# Mutating a minibinder against a Pedobacter BON domain-containing protein

The target is a BON domain-containing protein from an unclassified Pedobacter.

Target sequence, possibly a single domain of the protein: MVIATTLFFVGCKPKDADLQAAIQTKEAAGITVAVAKGDVTLTGEVADDAAKAKAEEIAKAEKGVKSVINSLTIKQEKPVVIAEDQF

Starting minibinder: SSINYYAMLFMAELQENDAAEASIEAEAAKGSKKSKKKLKKVIAKNDKEVDKISDKGVKAINKGDEKAAKKAIQELSKVTIELKKEAMAIILAD

Co-folded model of the target and the binder:
């Protein structure tokens, strides 16, 4: 039942822990949410700019978030190869 | 790329400062009433200093200002060191 979210508890206060859990639940897989002093940092890789912007909006929408630092990177090295898939 | 590295470092420094405060609070609970009161004042001072640095650091990172971001990280690390030194002096004197 308990998920190994040890990174979540490093230096986290109860309020930041609740905030991290709420945001983490809403973020796509592969996005790591870190919270300290109401400041949120998003790390990981996402498919494109739209996914990066969406993740930031999700974090900003959470009550109690003081600021968001978006450090997500985009896997742009490969998306062009599959552009024929559909748009 | 460098600004994202500084963003990760900045968050890690904030988390380390929070961990230090949590450790100090745990030690304060074991100590005298006088020591606990002094440690609460040290933590309150730390919170004020960290808040100022956090505001500058977040702004610098979001603007892509690597020099200011690096400076904020260095300031935060120094504040955490001073927090630990001040708290240890009180704990050992108890």
């Amino acid at each position: 039942m308990v998920i190994a979210t040890t990174l979540f508890f490093v230096g986290c206060k109860p309020k930041d822990a609740d905030l991290q859990a709420a945001i983490q639940t809403k973020e796509a897989a592969g996005i790591t949410v870190a919270v300290a002093k109401g400041d949120v940092t998003l790390t990981g890789e996402v498919a494109d700019d739209a996914a990066k912007a969406k993740a930031e909006e999700i974090a900003k929408a959470e009550k109690g978030v003081k600021s968001v630092i978006n450090s997500l990177t985009i896997k742009q090295e490969k998306p062009v190869v599959i552009a024929e898939d559909q748009f | 790329s460098s600004i994202n590295y500084y963003a990760m470092l900045f968050m890690a420094e904030l988390q380390e400062n929070d961990a230090a405060e949590a450790s100090i609070e745990a030690e304060a609970a074991k100590g005298s009433k006088k020591s606990k009161k002094k440690l609460k004042k040290v933590i309150a001072k730390n919170d004020k200093e960290v808040d100022k640095i956090s505001d500058k650091g977040v702004k610098a990172i979001n603007k892509g200002d690597e020099k200011a971001a690096k400076k904020a990280i260095q300031e935060l690390s120094k504040v955490t060191i001073e927090l630990k030194k001040e708290a240890m002096a009180i704990i050992l004197a108890d």

All structures and binding outcomes here are computational estimates, and none has been measured.

## E21W

Our calculations indicate that E21W disfavors complex formation compared with the starting design, our first reference. Glu21, on the binder's first helix, forms salt bridges with target Lys13 and Lys37. With tryptophan there, the binder cannot be placed reliably, so we have no new contacts to interpret. Probably a bulky, neutral ring is a poor substitute for a carboxylate beside these lysines. Glu21 stays.

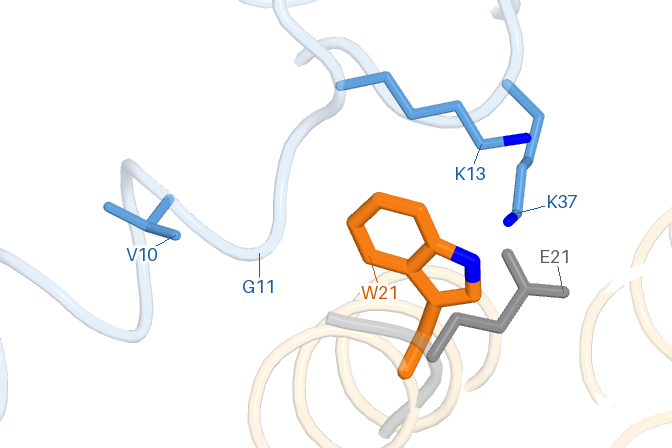
E21W near target Val10, Gly11, Lys13 and Lys37, with the old side chain in gray, the new one in orange and target residues in blue. Here and below, any dashes link polar atoms that lie close in one sampled model; only those that persist from model to model count as bonds in the text.

## L14F

With L14F in place, predicted binding is far weaker than for the reference. Binder Leu14, also on the first helix, rests against target Ala36, whereas the phenylalanine candidate yields no trustworthy complex. Both side chains are hydrophobic, so I suspect shape: a rigid aromatic ring may not fit where leucine does. The mutation is dropped.

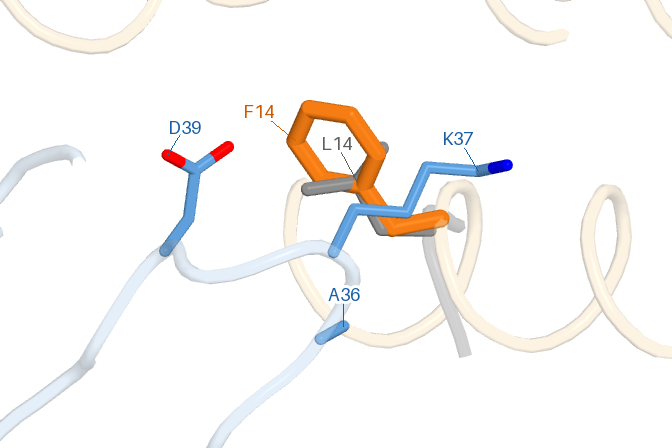
L14F with target Ala36, Lys37 and Asp39.

## A7Q

A7Q seems to hurt binding in the model. Ala7, on the binder's first helix, only grazes target Thr41, Ile69 and Ser71, and the glutamine candidate has no well-defined binding mode. Light contact need not mean spare room, and a small residue here may be what lets the helix lie close to the target. The reference keeps alanine.

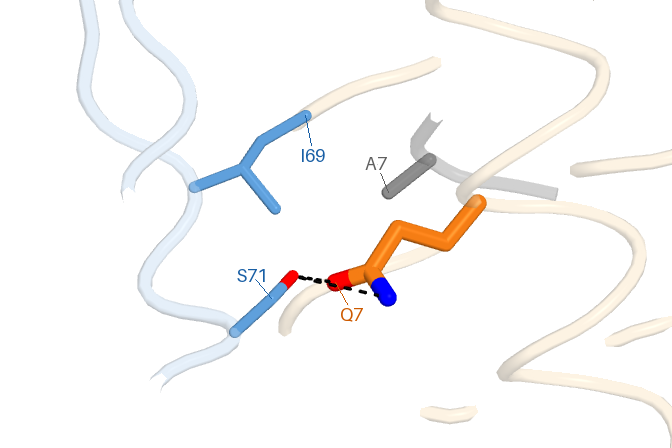
A7Q beside target Ile69 and Ser71.

## M11A

Carrying M11A, the modelled complex appears less stable than the reference. Met11 reaches from the binder's first helix across a largely strand-built surface of the target, touching Ala34, Val35, Ala36, Asp39, Val40 and Thr41. The alanine candidate cannot be positioned with confidence. A methyl group could hardly cover that patch, so lost packing is the likely cause, and the mutation is set aside.

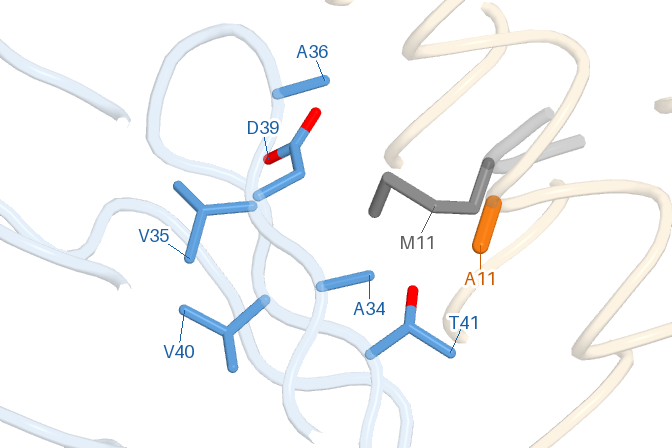
M11A with target Ala34, Val35, Ala36, Asp39, Val40 and Thr41.

## D51E

For the D51E candidate, predicted affinity stays level with the reference. Asp51, on the binder's second helix, makes a salt bridge with target Lys66, which the longer glutamate scarcely contacts. Elsewhere, binder Asn4 gains a hydrogen bond to the backbone of target Ser71, binder Asn17 gains one to target Lys37, and binder Phe10 meets target Ile69, while binder Met11 leaves target Asp39. These shifts may cancel, or the bridge may be worth little. The reference is unchanged.

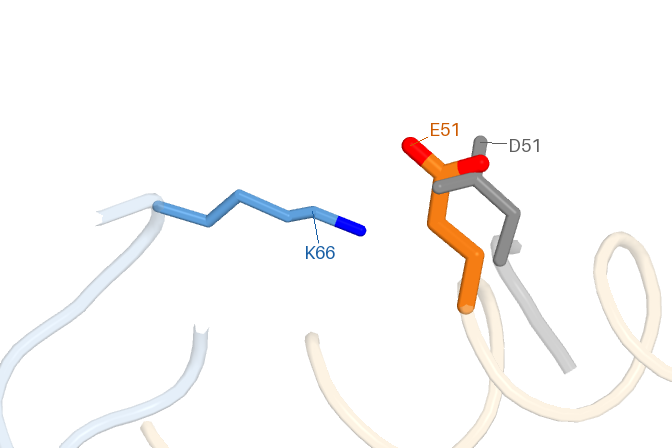
D51E next to target Lys66.

## N4T

The calculations find N4T roughly neutral toward complex formation. Asn4, near the start of the binder's first helix, lies against target Ser71. Threonine nearly gives up that contact, while binder Phe10 picks up target Ile69. The asparagine's packing therefore looks easy to do without, but the mutation offers no advantage and is not kept.

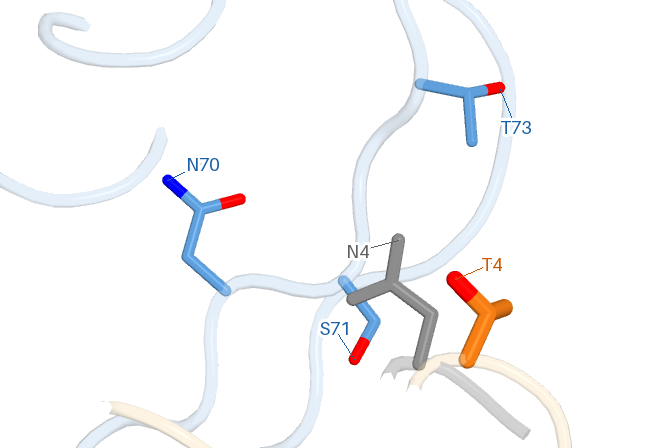
N4T with target Asn70, Ser71 and Thr73.

## N4D

With N4D in place, computed binding is about the same as for the reference. Aspartate has almost the shape of binder Asn4, so it preserves the packing against target Ser71, and it adds a hydrogen bond to that residue. Such a bond may gain little over those both partners could make with water. Asn4 remains.

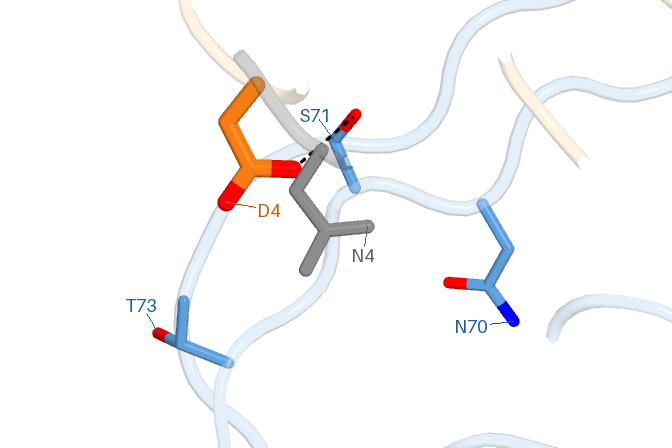
N4D with target Asn70, Ser71 and Thr73.

## L14E

L14E seems to help predicted binding a great deal. Where binder Leu14 touched target Ala36, glutamate lies along target Lys37 and Asp39. Binder Asn17 now packs against and hydrogen-bonds to target Lys37, and binder Ser54 gains a hydrogen bond to target Lys66, although binder Met11 loses contact with target Asp39.

Putting a carboxylate close to target Asp39 should cost something. My reading is that the positive charge of target Lys37, together with the new polar contacts, more than pays for it. L14E becomes the reference.

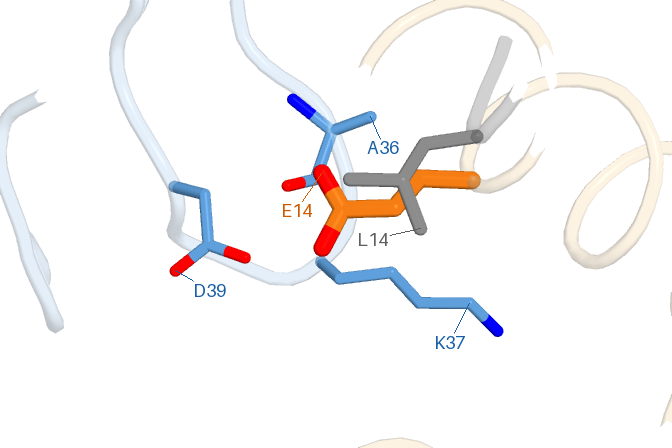
L14E among target Ala36, Lys37 and Asp39.

## E14R

Carrying E14R, the predicted complex appears far less stable than the new reference. Binder Glu14 sits against target Lys37 and Asp39, and arginine in its place gives no dependable pose. Arginine could in principle pair with the aspartate, but it also brings bulk and positive charge toward the lysine, which may be the larger effect. Glu14 is retained.

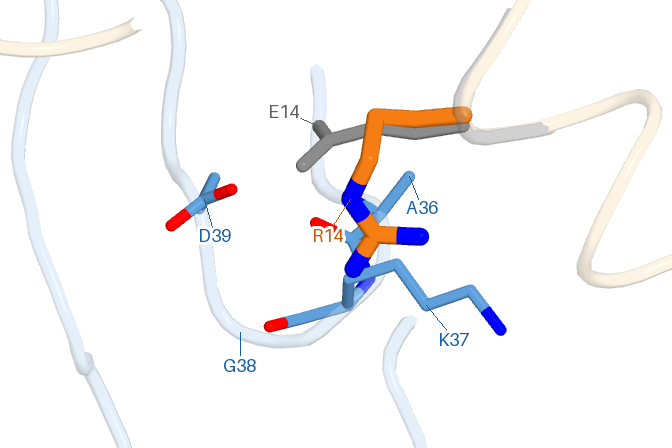
E14R, with the candidate laid onto the earlier design's pose, near target Ala36, Lys37, Gly38 and Asp39.

## A7K

For the A7K candidate, predicted affinity falls relative to the reference. Binder Ala7 only brushes target Ile69 and Ser71, while lysine packs against both and hydrogen-bonds to the backbone of target Asn70. Binder Phe10 also reaches target Ile69, and target Lys13 gains packing from binder Glu21 and a salt bridge from binder Glu25.

In exchange, binder Asn4 loses its packing and a hydrogen bond with target Ser71, and binder Ser54 loses its hydrogen bond to target Asp39. These contacts alone do not explain the decline. Since glutamine also fares poorly here, a long side chain may disturb how the helix seats. Ala7 stays.

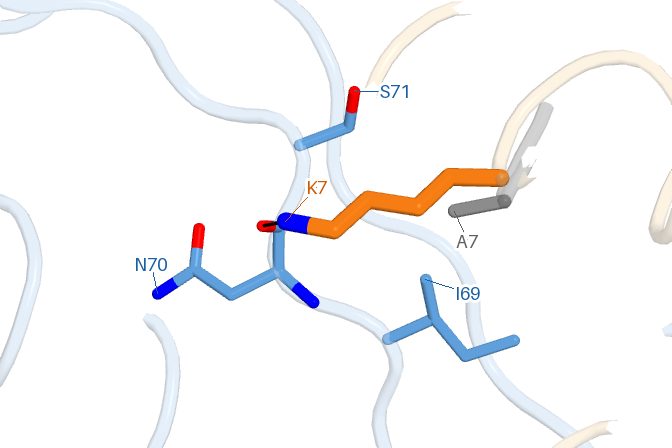
A7K, with the old binder laid onto the new pose, beside target Ile69, Asn70 and Ser71.

## D18M

Our calculations indicate that D18M strongly disfavors complex formation. Asp18, on the binder's first helix, forms a salt bridge with target Lys37 despite lying near target Asp16. Methionine removes that like-charge pairing and touches target Ala36 and Lys37, but cannot make the bridge. Binder Glu14 gains contact with target Ala36, while binder Asn17 no longer packs against target Lys37 and binder Asn4 loses a hydrogen bond to target Ser71. Charge pairing with the lysine seems worth much more than hydrophobic contact here, and Asp18 is kept.

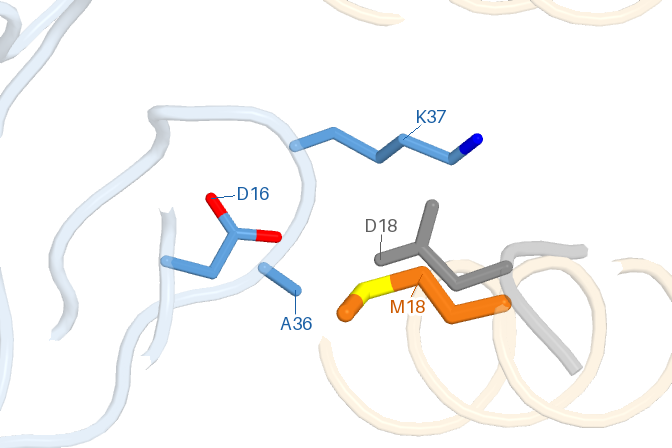
D18M with target Asp16, Ala36 and Lys37.

## N4T revisited

With N4T in place, predicted binding is about the same as for the L14E reference. In this background, binder Asn4 both packs against target Ser71 and hydrogen-bonds to it, including its backbone. Threonine makes only glancing contact, which again suggests that these interactions contribute little. The reference stands.

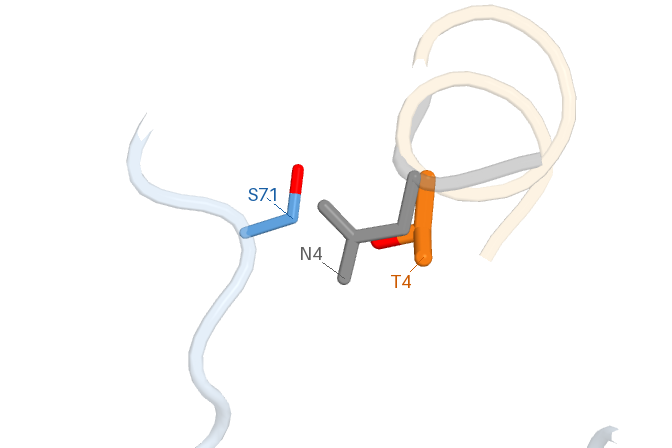
N4T, with the old binder laid onto the new pose, next to target Ser71.

## E14K

E14K seems to hurt modelled binding badly. Binder Glu14 lies along target Lys37 and Asp39, whereas lysine touches target Ala36 and forms a salt bridge with Asp39. That looks attractive locally, but the hydrogen bonds from binder Asn17 to target Lys37 and from binder Ser54 to target Lys66 disappear, and both had arrived with glutamate. Taken with E14R, this suggests that complementing target Lys37 matters more than complementing its acidic neighbor. Glu14 stays.

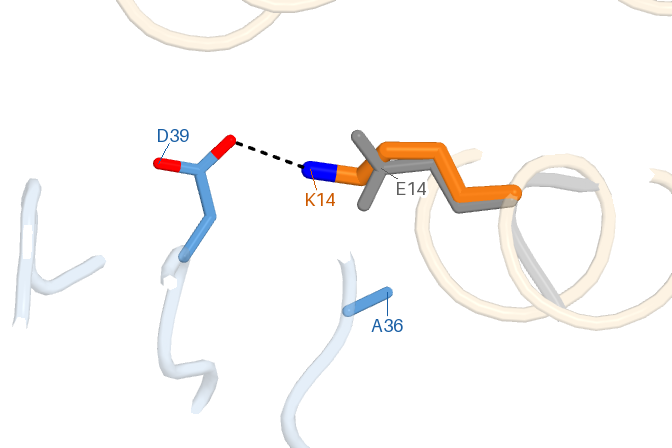
E14K, with the old binder laid onto the new pose, near target Ala36 and Asp39.

## D18Y

Carrying D18Y, the computed complex appears much less stable than the reference. The mutation removes the carboxylate with which binder Asp18 pairs with target Lys37, and no reliable arrangement emerges for tyrosine. A flexible hydrophobic side chain and an aromatic one are both costly here, so the missing charge is a plausible common cause, though both are also larger than aspartate. The candidate is discarded.

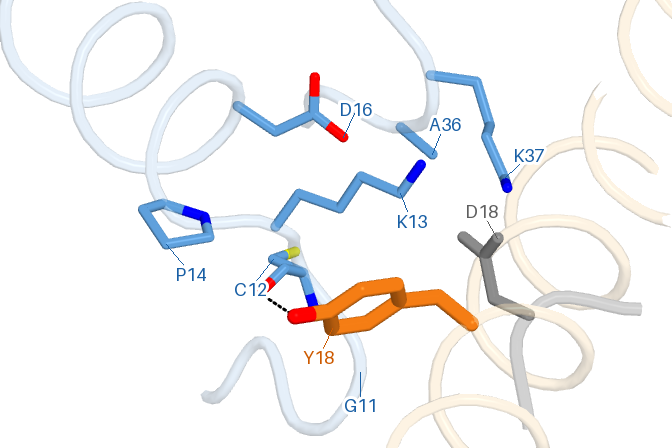
D18Y with surrounding target residues, including Lys13, Asp16, Ala36 and Lys37.

## V58H

For the V58H candidate, expected affinity falls sharply. Val58, on the binder's second helix, sits against target Ser67 and Ile69. Histidine keeps those contacts, extends to target Asp39, and hydrogen-bonds to both Asp39 and Ser67. However, binder Ser54 loses its hydrogen bonds to target Asp39 and Lys66, and binder Asn62 loses its bond to the backbone of target Val68. The larger, polar ring apparently makes its own contacts at its neighbors' expense. Val58 remains.

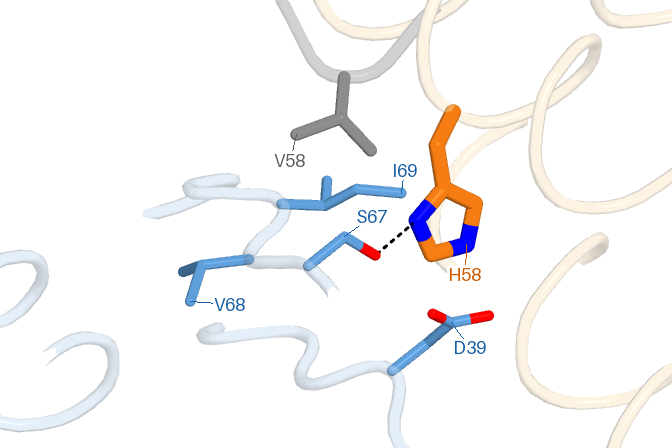
V58H with target Asp39, Ser67, Val68 and Ile69.

## V50S

The calculations indicate that V50S favors complex formation. Val50, on the binder's second helix, simply leans on target Lys37, whereas serine hydrogen-bonds to it. Binder Val58 also gains contact with target Asp39. Lost along the way are the salt bridges from binder Glu21 to target Lys37 and from binder Asp51 to target Lys66, plus the hydrogen bond from binder Ser54 to target Asp39.

A lysine entering an interface sheds water, and a hydroxyl can replace some of that hydration as valine cannot, which may explain the net gain. The reference is now L14E/V50S.

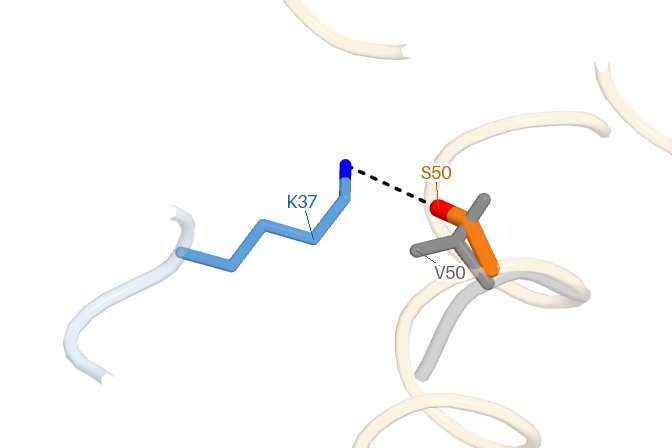
V50S, with the old binder laid onto the new pose, beside target Lys37.

## M11L

With M11L in place, predicted binding is stronger than for the reference. Binder Met11 spreads over target Ala34, Val35, Ala36 and Thr41, of which leucine retains only Ala34 and Thr41. Meanwhile, binder Phe10 settles against target Ile69 and binder Glu14 against target Ala36. Given the earlier loss with alanine, this site probably needs hydrophobic bulk, and leucine may supply it in a more compact form that lets its neighbors approach. M11L joins the reference.

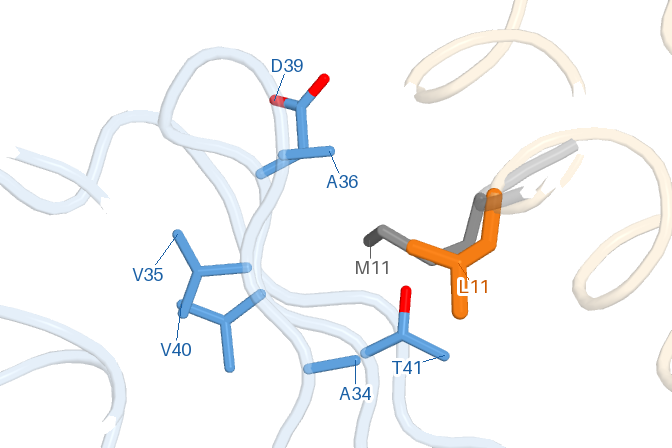
M11L with target Ala34, Val35, Ala36, Asp39, Val40 and Thr41.

## Q15L

Q15L seems not to matter for predicted binding. Gln15, on the binder's first helix, just skims target Phe9 and Ala36, and leucine makes fuller contact with Ala36. The added packing is presumably too modest to count, and the mutation is not carried forward.

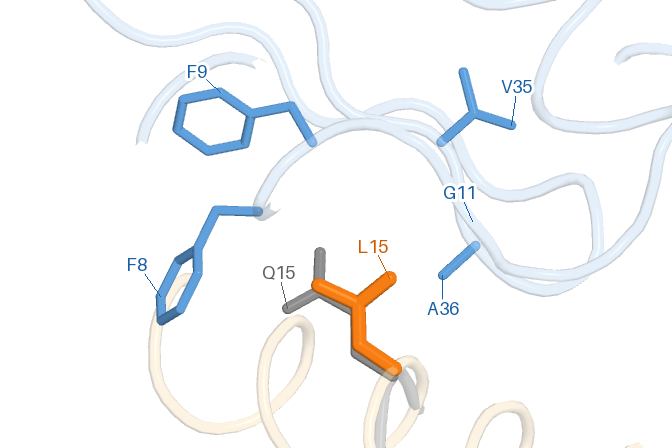
Q15L with target Phe8, Phe9, Gly11, Val35 and Ala36.

## The resulting design and what the target wants

The best design overall is M11L/L14E/V50S, which is predicted to bind far better than the starting minibinder.

Final sequence: SSINYYAMLFLAEEQENDAAEASIEAEAAKGSKKSKKKLKKVIAKNDKESDKISDKGVKAINKGDEKAAKKAIQELSKVTIELKKEAMAIILAD

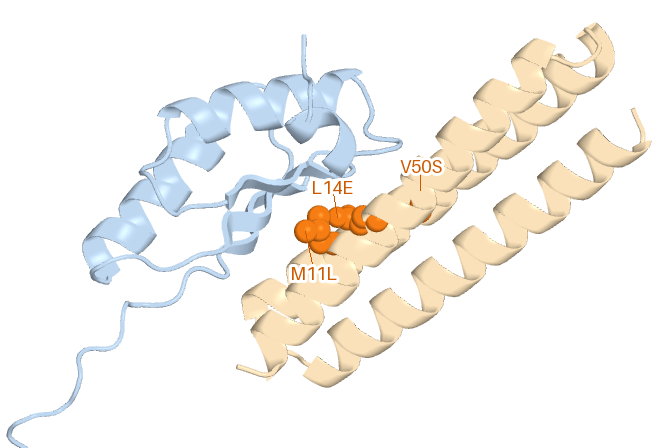
The whole final complex, with the target in pale blue, the binder in pale orange and the side chains changed by M11L/L14E/V50S as orange spheres.

The final interface is modelled with confidence, and above all the predictions favor an acidic, polar surround for target Lys37. On the binder, Asp18 supplies a salt bridge, Glu14 lies alongside, and Asn17 and Ser50 offer hydrogen bonds. Further binder acids pair with other lysines: Glu21 and Asp47 with target Lys13, and Asp55 with target Lys66. The roles of binder Asn17, Asp47 and Asp55 rest on modelled contacts alone, since none is mutated.

Against the target's strands, the predictions favor compact aliphatic side chains: binder Leu11 on target Ala34 and Thr41, binder Val58 on target Asp39, Ser67 and Ile69, and a small alanine at binder position 7. Binder Phe10 and Ile61, also untested, add to the packing around target Ile69. The substitutions tried at binder positions 4, 15 and 51 make little difference.

On the binder, the predictions argue against basic residues or phenylalanine at position 14, bulky neutral replacements for the acids at 18 and 21, long side chains at 7, truncation to alanine at 11, and histidine at 58. A new salt bridge or hydrogen bond can accompany weaker predicted binding, so each is best judged together with what happens to the contacts around it.